The target, the bacterial UPF0213 protein SSA_0709: MENKAYMYVLECGDGSLYTGYTTDVQARLKKHQAGKGAKYTRARLPVTLLYQEEHPSKPAAMSAEALFKKKTRQAKLAYIKERTQNA

The starting antibody Fv: VH: QVQLQQSGPRLVRPSQTLSLTCAISGDSISIEFAQWSWIRQSPSRGLEWLGRTQFKGLWENKYAVSVESRITVNPDTSRNQFTLQLNSVTPEDTALYYCARLLITDEDNIEDGYWGQGTLVTVSS VL: QSALTQPASVSGSPGQSITISCTGTSSDVRSLEVVHWYQQHPDKAPKVLLYEVSKRPSGVSSRFSGSKSGNTASLTISGLQAEDQADYHCQSYVYSRGFVFGGGTKLTVL

Predicted complex (target, then binder):
């Protein structure tokens, strides 16, 4: 049984981007919105889900998160725009 | 390189509207998620963020509570500029006004901020 | 009223270390998690000095360091130099207010 995981991106109240991974995006988002997710997001409420992508495992999602965090803000936004507009 | 150039009158009478313009060069005002802000500075209150406009498919504004009933920040995409309008000014609105694209962080990353040259506006009879 | 309190002025002699504090003044600025510092020389716009409490942008000297304990952030300048004479501002973010700044601290180098 595979434990699918997700990389996800939030927009914070100060305009910053937060990147994380989880097995359940909706549950994690609710935690963040309640101020119980992470120090970074608790300090910068409100937060909204900007993007998510599925990966076949936690290690894969963690690797995707790490690579995404290295991008510049403009590169992050371009990456998201391309993948959400690709219908 | 991004540069912000301010213009507008330096003297405004009480009860009138303070209007300032910020021209942007080196980048488009319509870059998504960029936050174009007005900040003012006075000896008694220091730096004070007033509000910003941001393009996210539509233009969205956010204003500081202290001025939200009197302030409007408007983008002008055709001139690559944004403006401040502050209504019903009093002498307490006397300050050095800056336009800026404030510093933004993404956890471990930083995107540098850019500030205009400042405009000293005096509100006096 | 300012949501963040800074001393109005601080002074020091060349070569000394000085510290400028920034303290949240209300319950909505508790723990002071977002902290940026700006340096402002006369007749110039503020320039970012430190971000996220202690991180230095490229080109900022390691003489500038930052820390936080509870609801107070500190900017420390070691090896004080004449060009450090400037105003220093802390900045935070608060859900209910947006971006907030301290009142500023004038550093005089004697």
């Amino acid at each position: 049984m595979e434990n699918k995981a997700y990389m996800y991106v939030l927009e914070c109240g100060d305009g910053s981007l937060y990147t994380g991974y989880t097995t359940d995006v909706q549950a994690r988002l609710k935690k963040h919105q309640a101020g119980k997710g992470a120090k970074y997001t608790r300090a910068r409420l409100p937060v909204t889900l900007l993007y998510q992508e599925e990966h076949p495992s936690k290690p894969a999602a963690m690797s995707a998160e790490a690579l995404f965090k290295k991008k510049t803000r403009q590169a992050k936004l371009a990456y998201i725009k391309e993948r959400t507009q690709n219908a | 390189q991004v540069q912000l150039q301010q213009s507008g009158p330096r003297l405004v009478r009480p009860s009138q509207t303070l209007s300032l313009t910020c021209a942007i060069s080196g980048d488009s005002i319509s870059i998504e998620f960029a936050q174009w802000s007005w900040i003012r500075q006075s000896p008694s209150r220091g730096l004070e963020w007033l509000g910003r406009t941001q393009f996210k498919g539509l233009w969205e504004n956010k204003y500081a509570v202290s001025v939200e009933s009197r302030i409007t920040v408007n983008p002008d995409t055709s001139r690559n500029q944004f403006t401040l309008q502050l209504n019903s000014v009093t002498p307490e609105d006397t300050a050095l006004y800056y336009c800026a694209r404030l510093l933004i962080t993404d956890e471990d990353n930083i995107e540098d901020g850019y500030w205009g040259q400042g405009t000293l506006v005096t509100v006096s009879s | 009223q300012s949501a963040l309190t800074q001393p109005a002025s601080v002074s020091g002699s060349p070569g000394q270390s000085i510290t400028i504090s920034c303290t949240g003044t209300s319950s909505d600025v508790r723990s002071l998690e977002v902290v940026h510092w700006y340096q402002q020389h006369p007749d110039k716009a503020p320039k970012v000095l430190l971000y996220e409490v202690s991180k230095r942008p490229s080109g900022v000297s390691s003489r500038f360091s930052g820390s936080k304990s509870g609801n107070t952030a500190s900017l420390t300048i070691s090896g004080l130099q004449a060009e450090d004479q400037a105003d220093y501002h802390c900045q935070s973010y608060v859900y209910s207010r947006g971006f907030v700044f301290g009142g500023g601290t004038k550093l005089t180098v004697l």

Binder residues carry H: (heavy chain) or L: (light chain), and target residues have no prefix. Numbering is sequential along each chain.

The site had a basic patch, K69, R73 and K76, beside a strand containing L17, Y18 and T19. The acidic CDR-H3 loop lay there and also reached Y40. CDR-H1 and CDR-H2 met E11, while the light chain covered G13, D14 and A43 to P46. All structures and binding effects described here were computed, not measured in a laboratory.

## Mutant 1

H:K56F, H:I104L and H:N109I together gave much lower predicted affinity. H:F56 lay against L50 but could not replace the lysine's salt bridge to E11. H:I109 touched T72, giving up hydrogen bonds to the K69 and K71 backbones, while H:L104 kept R73 and added G15. Trading polar bonds for hydrophobic contact may have been costly. The starting design remained the baseline, the best so far and the parent of the next mutant.

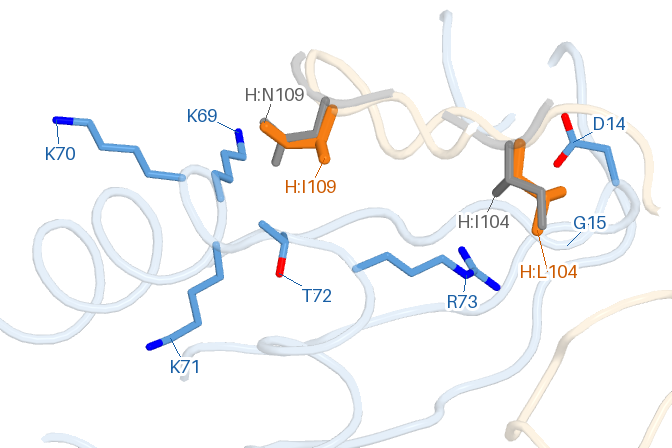
H:N109I and H:I104L near G15 and K69 to R73, with old side chains gray, new ones orange and target residues blue. In every panel, a dashed line is a polar contact in that particular model; the text goes by what most predictions agree on, which may be fewer bonds.

## Mutant 2

H:E107D alone was predicted to bind better. The glutamate had contacted Y18, Y40 and the T19 backbone and paired with K69. Aspartate, one methylene shorter, took over the K76 salt bridge from H:D106, hydrogen-bonded to both the side chain and backbone of T19, and made a backbone-to-backbone bond with L17. Its shorter reach probably let the loop settle against the strand. This became the baseline.

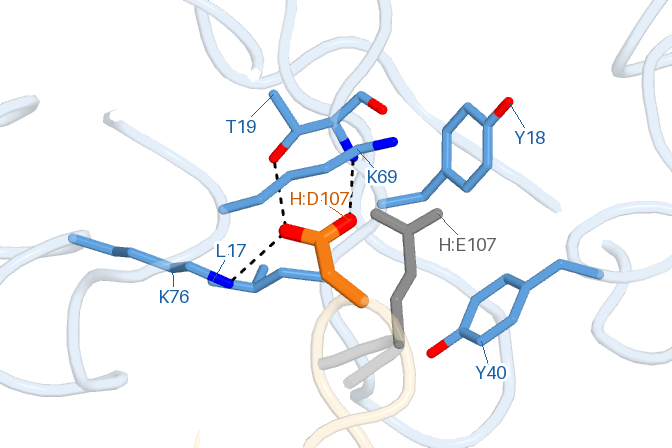
H:E107D among L17, T19, K69 and K76.

## Mutant 3

Combining H:F33M, H:E111P, L:E33D and L:Y93F was predicted to be very harmful. H:M33 kept the contacts with E11, L50 and L77 and added a backbone hydrogen bond to R73. However, H:P111 left R73, L:D33 lost a salt bridge to K39, and L:F93 lost R44 and the bond to the L45 backbone. No single loss could be blamed.

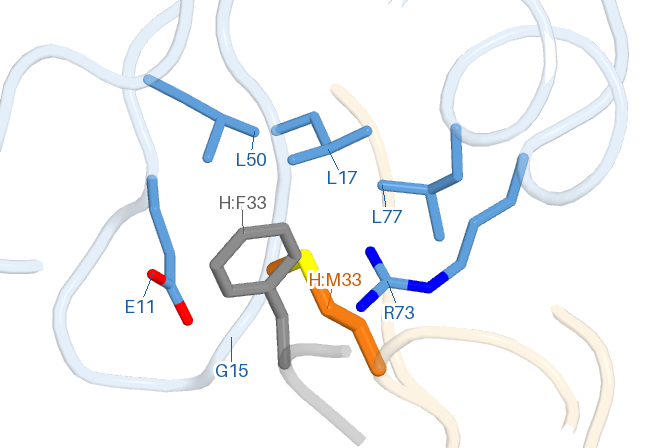
H:F33M beside E11, L50, R73 and L77.

## Mutant 4

Predicted affinity was far lower with H:F33Y, H:Q54R, H:D107E and L:Y93F. H:Y33 packed as before, H:R54 turned a hydrogen bond with E11 into a salt bridge, and L:F93 lacked the L45 bond. The likeliest contributor was the return to glutamate, which undid the earlier gain and lost the bonds to L17, T19 and K76.

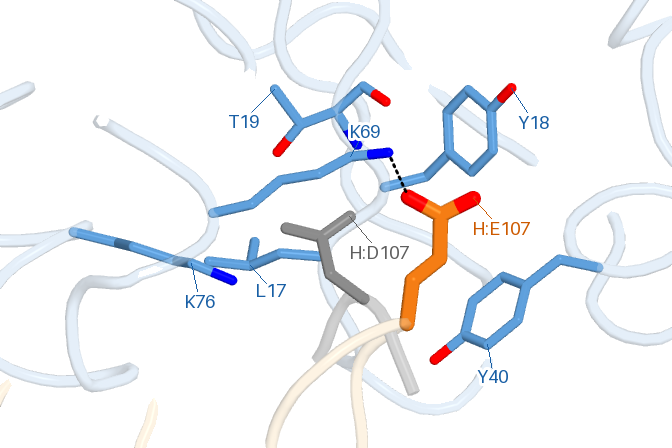
H:D107E near L17, T19, Y40 and K76.

## Mutant 5

H:D107I was predicted to bind worse. Isoleucine touched only Y40, and H:D106 switched its salt bridge from R73 to K76. A hydrocarbon side chain cannot hydrogen-bond to T19 or pair with lysine, which plausibly explained the drop.

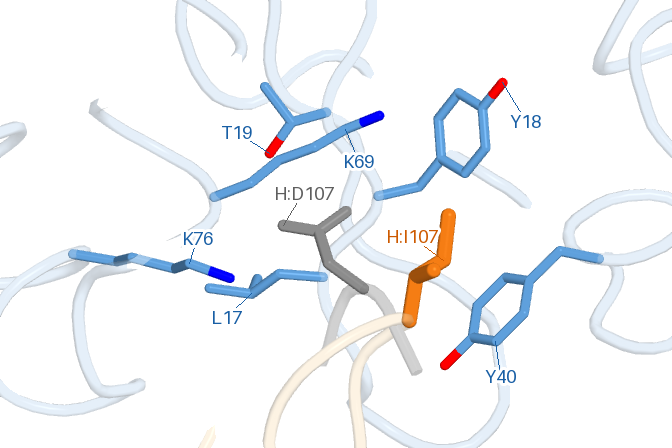
H:D107I with T19, Y40 and K76.

## Mutant 6

H:Q54K was predicted to be harmless, with about the same affinity. A salt bridge to E11 replaced a hydrogen bond, while H:Q35 lost its bond to the G13 backbone. The added charge brought no evident benefit, and the baseline stood.

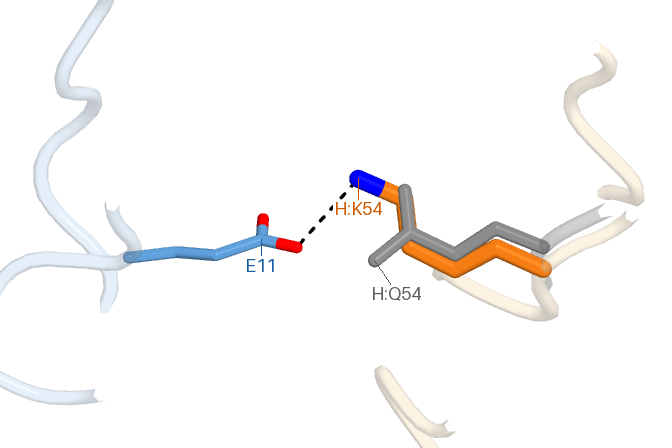
H:Q54K beside E11.

## Mutant 7

With L:Y93H, predicted affinity was lower. Histidine stayed on G13 and D14 and bonded to the G13 backbone, but lost R44 and the L45 backbone bond. The smaller ring apparently could not span both target loops.

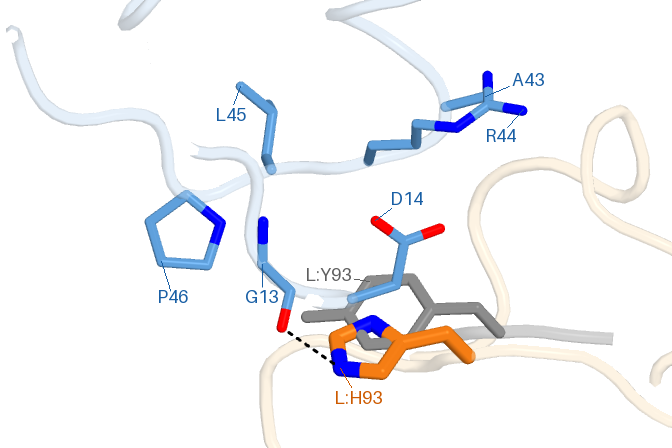
L:Y93H among G13, D14, R44 and L45.

## Mutant 8

H:T105V, H:E111P and L:E33D were jointly predicted to be harmful. H:V105 only grazed S16 and Y40, where threonine had made backbone hydrogen bonds. As in mutant 3, H:P111 left R73, L:D33 lost K39, and H:D107 lost its L17 bond. Proline restricts the backbone and may have distorted the loop.

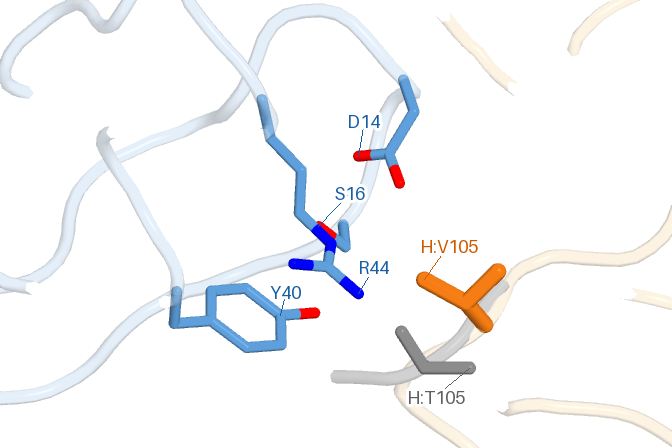
H:T105V near S16 and Y40.

## Mutant 9

L:F99Y lowered predicted affinity. Tyrosine still rested on D14 and added a hydrogen bond to its backbone, so the contacts did not explain the result.

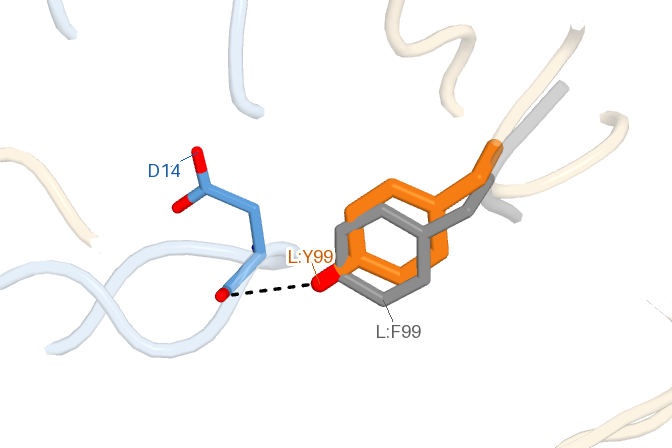
L:F99Y beside D14.

## Mutant 10

A mutant carrying H:T105V, H:D107E, L:Y93F and L:Y95R was predicted to bind worse. H:V105 kept its backbone bond to Y40, L:R95 stayed on L45 and P46, and L:F93 lost the L45 bond. H:E107, again without the bonds to L17 and K76, was the main suspect.

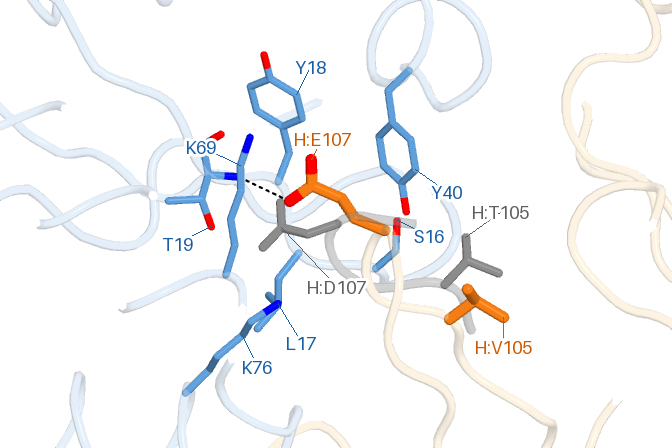
H:D107E and H:T105V near S16, L17, Y40 and K76.

## Mutant 11

Predicted affinity was lower after H:D107S, H:E111D and L:E33D. Serine retained the L17 backbone bond but lost T19 and K76, suggesting that small size alone was insufficient. H:D111 still touched R73, while L:D33 lost K39.

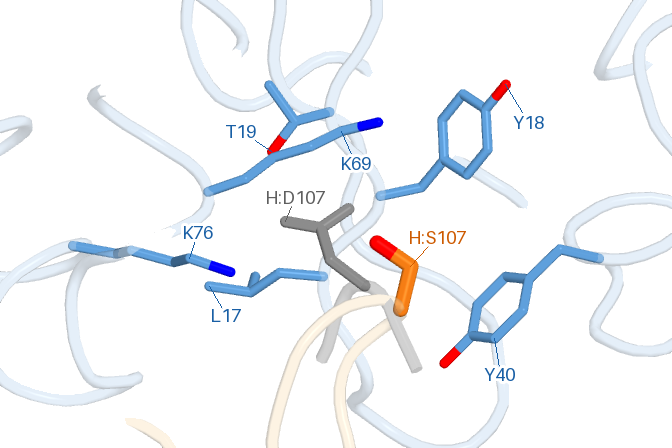
H:D107S among L17, T19, Y40 and K76.

## Mutant 12

H:F33M, H:T105V, L:E33D and L:Y95R together were predicted to be helpful, and all four entered the baseline. Flexible H:M33 kept E11, L50 and L77 and added a backbone bond to R73. L:R95 lay on L45 and P46 as tyrosine had, while H:V105 lost a bond to S16 and L:D33 lost K39.

No mutation could be credited alone. Still, three of them had appeared across mutants 3 and 8, which pointed toward the shared H:E111P as a liability there.

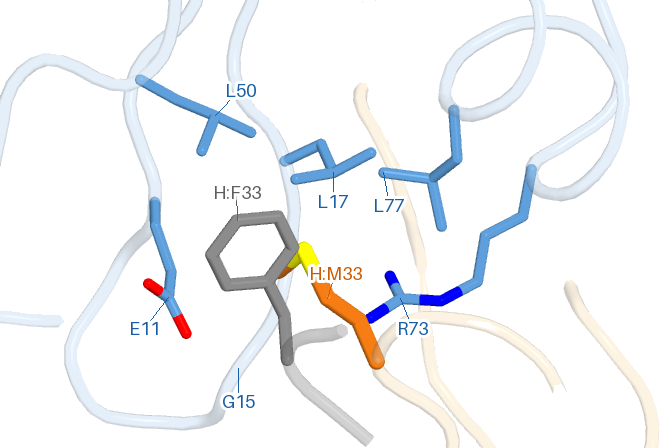
H:F33M with E11, L50, R73 and L77.

## Mutant 13

H:M33I, H:N109G, L:D33N and L:F99R were predicted to make binding far worse. The antibody could not be placed reliably on the target, so no contacts were available to explain why.

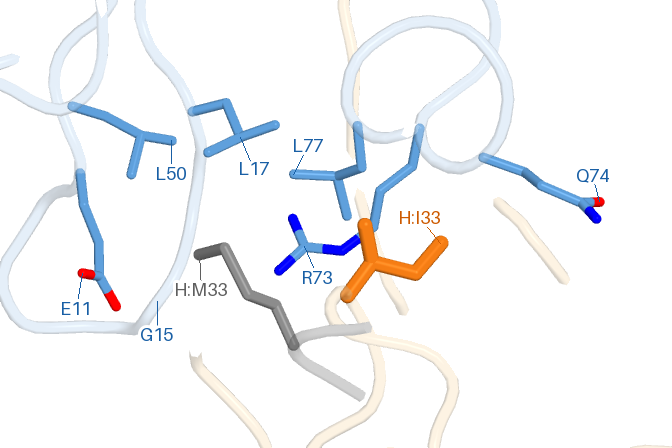
H:M33I, overlaid on the baseline's pose, near E11, L50 and L77.

## Mutant 14

H:D107L, L:E52D and L:R95F sharply lowered predicted affinity. Leucine reduced the aspartate's network to a contact with K69, and the shorter L:D52 lost the salt bridge to R44. L:F95 retained L45 and P46, so the two lost charge pairs seemed the likelier cause.

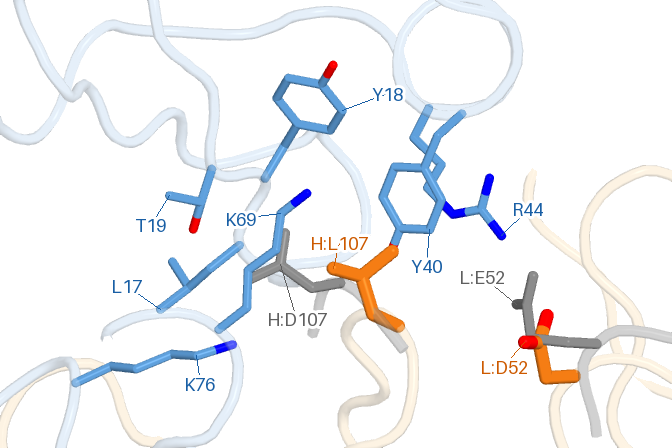
H:D107L and L:E52D with T19, R44, K69 and K76.

## Mutant 15

Predicted affinity was essentially unchanged by H:E32D, L:V34T and L:Y93F, and the baseline stood. H:D32 remained at the fringe near L77, L:T34 added A43 to its R44 contact, and L:F93 kept its packing without the L45 bond. Either the tyrosine hydroxyl mattered little or the other mutations offset its loss.

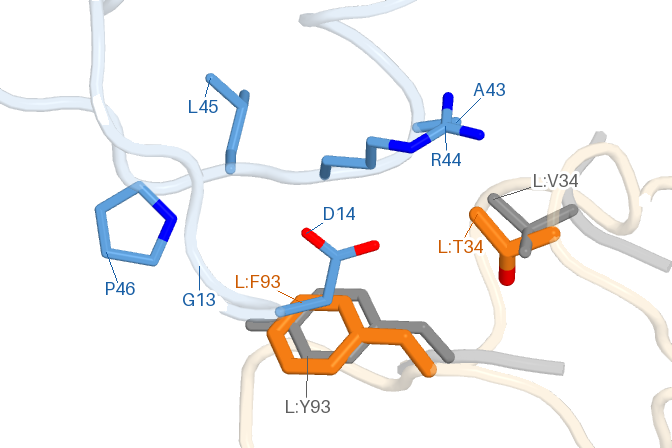
L:Y93F and L:V34T near D14, A43, R44 and L45.

## Mutant 16

The set H:N109D, L:D33S and L:Y93G was predicted to be strongly harmful. H:D109 lost the bonds to the K69 and K71 backbones, and L:S33 only brushed K39 and A43. L:G93 made no lasting contact, and removing the ring probably left a gap between the target loops.

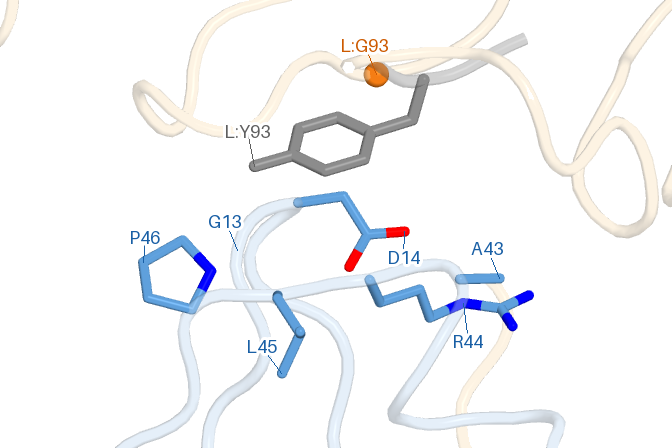
L:Y93G among G13, D14, R44 and L45.

## Mutant 17

With H:E32D, H:N109R and L:V34T, predicted affinity was higher, and all three were kept. H:R109 rested on T72 in place of the asparagine's bonds to K69 and K71, and H:E111 gained a bond to the R73 backbone. H:D32 and L:T34 behaved as in mutant 15. That mutant also carried L:Y93F, so the comparison did not isolate the arginine.

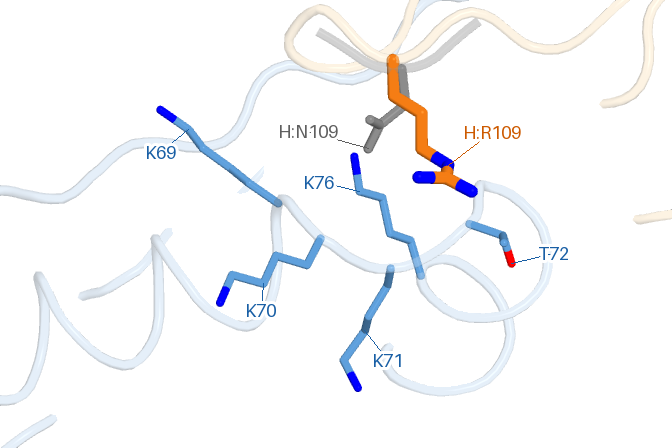
H:N109R beside K69, K71 and T72.

## The resulting design

Mutant 17 was the best overall, with a confidently modelled interface and much higher predicted affinity than the start. It carried H:E32D, H:F33M, H:T105V, H:E107D, H:N109R, L:E33D, L:V34T and L:Y95R.

Its sequence: VH: QVQLQQSGPRLVRPSQTLSLTCAISGDSISIDMAQWSWIRQSPSRGLEWLGRTQFKGLWENKYAVSVESRITVNPDTSRNQFTLQLNSVTPEDTALYYCARLLIVDDDRIEDGYWGQGTLVTVSS VL: QSALTQPASVSGSPGQSITISCTGTSSDVRSLDTVHWYQQHPDKAPKVLLYEVSKRPSGVSSRFSGSKSGNTASLTISGLQAEDQADYHCQSYVRSRGFVFGGGTKLTVL

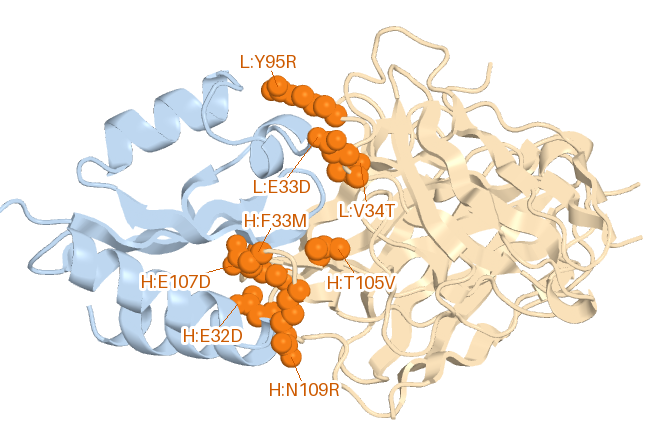
The final complex, with the target pale blue, the binder pale orange and side chains changed from the start as orange spheres.

## What the target wanted

The predictions most clearly favored a short acid, H:D107, bonded to L17, T19 and K76, with H:D106 paired to R73. They preferred a large aromatic, L:Y93, spanning G13, D14 and R44, and the plain ring of L:F99 on D14. The salt bridges from H:K56 to E11 and L:E52 to R44 appeared worth keeping, although both residues were changed only in combinations. Support for hydrophobic H:M33 against L50 and L77, long H:R109 on T72 and small L:T34 on A43 and R44 likewise came from grouped mutations.

The predictions disfavored lengthening H:D107 or removing its charge, replacing L:Y93 with histidine or glycine, adding a hydroxyl to L:F99 and, less certainly, replacing H:E111 with proline. An extra hydrogen bond or salt bridge did not by itself ensure higher predicted affinity.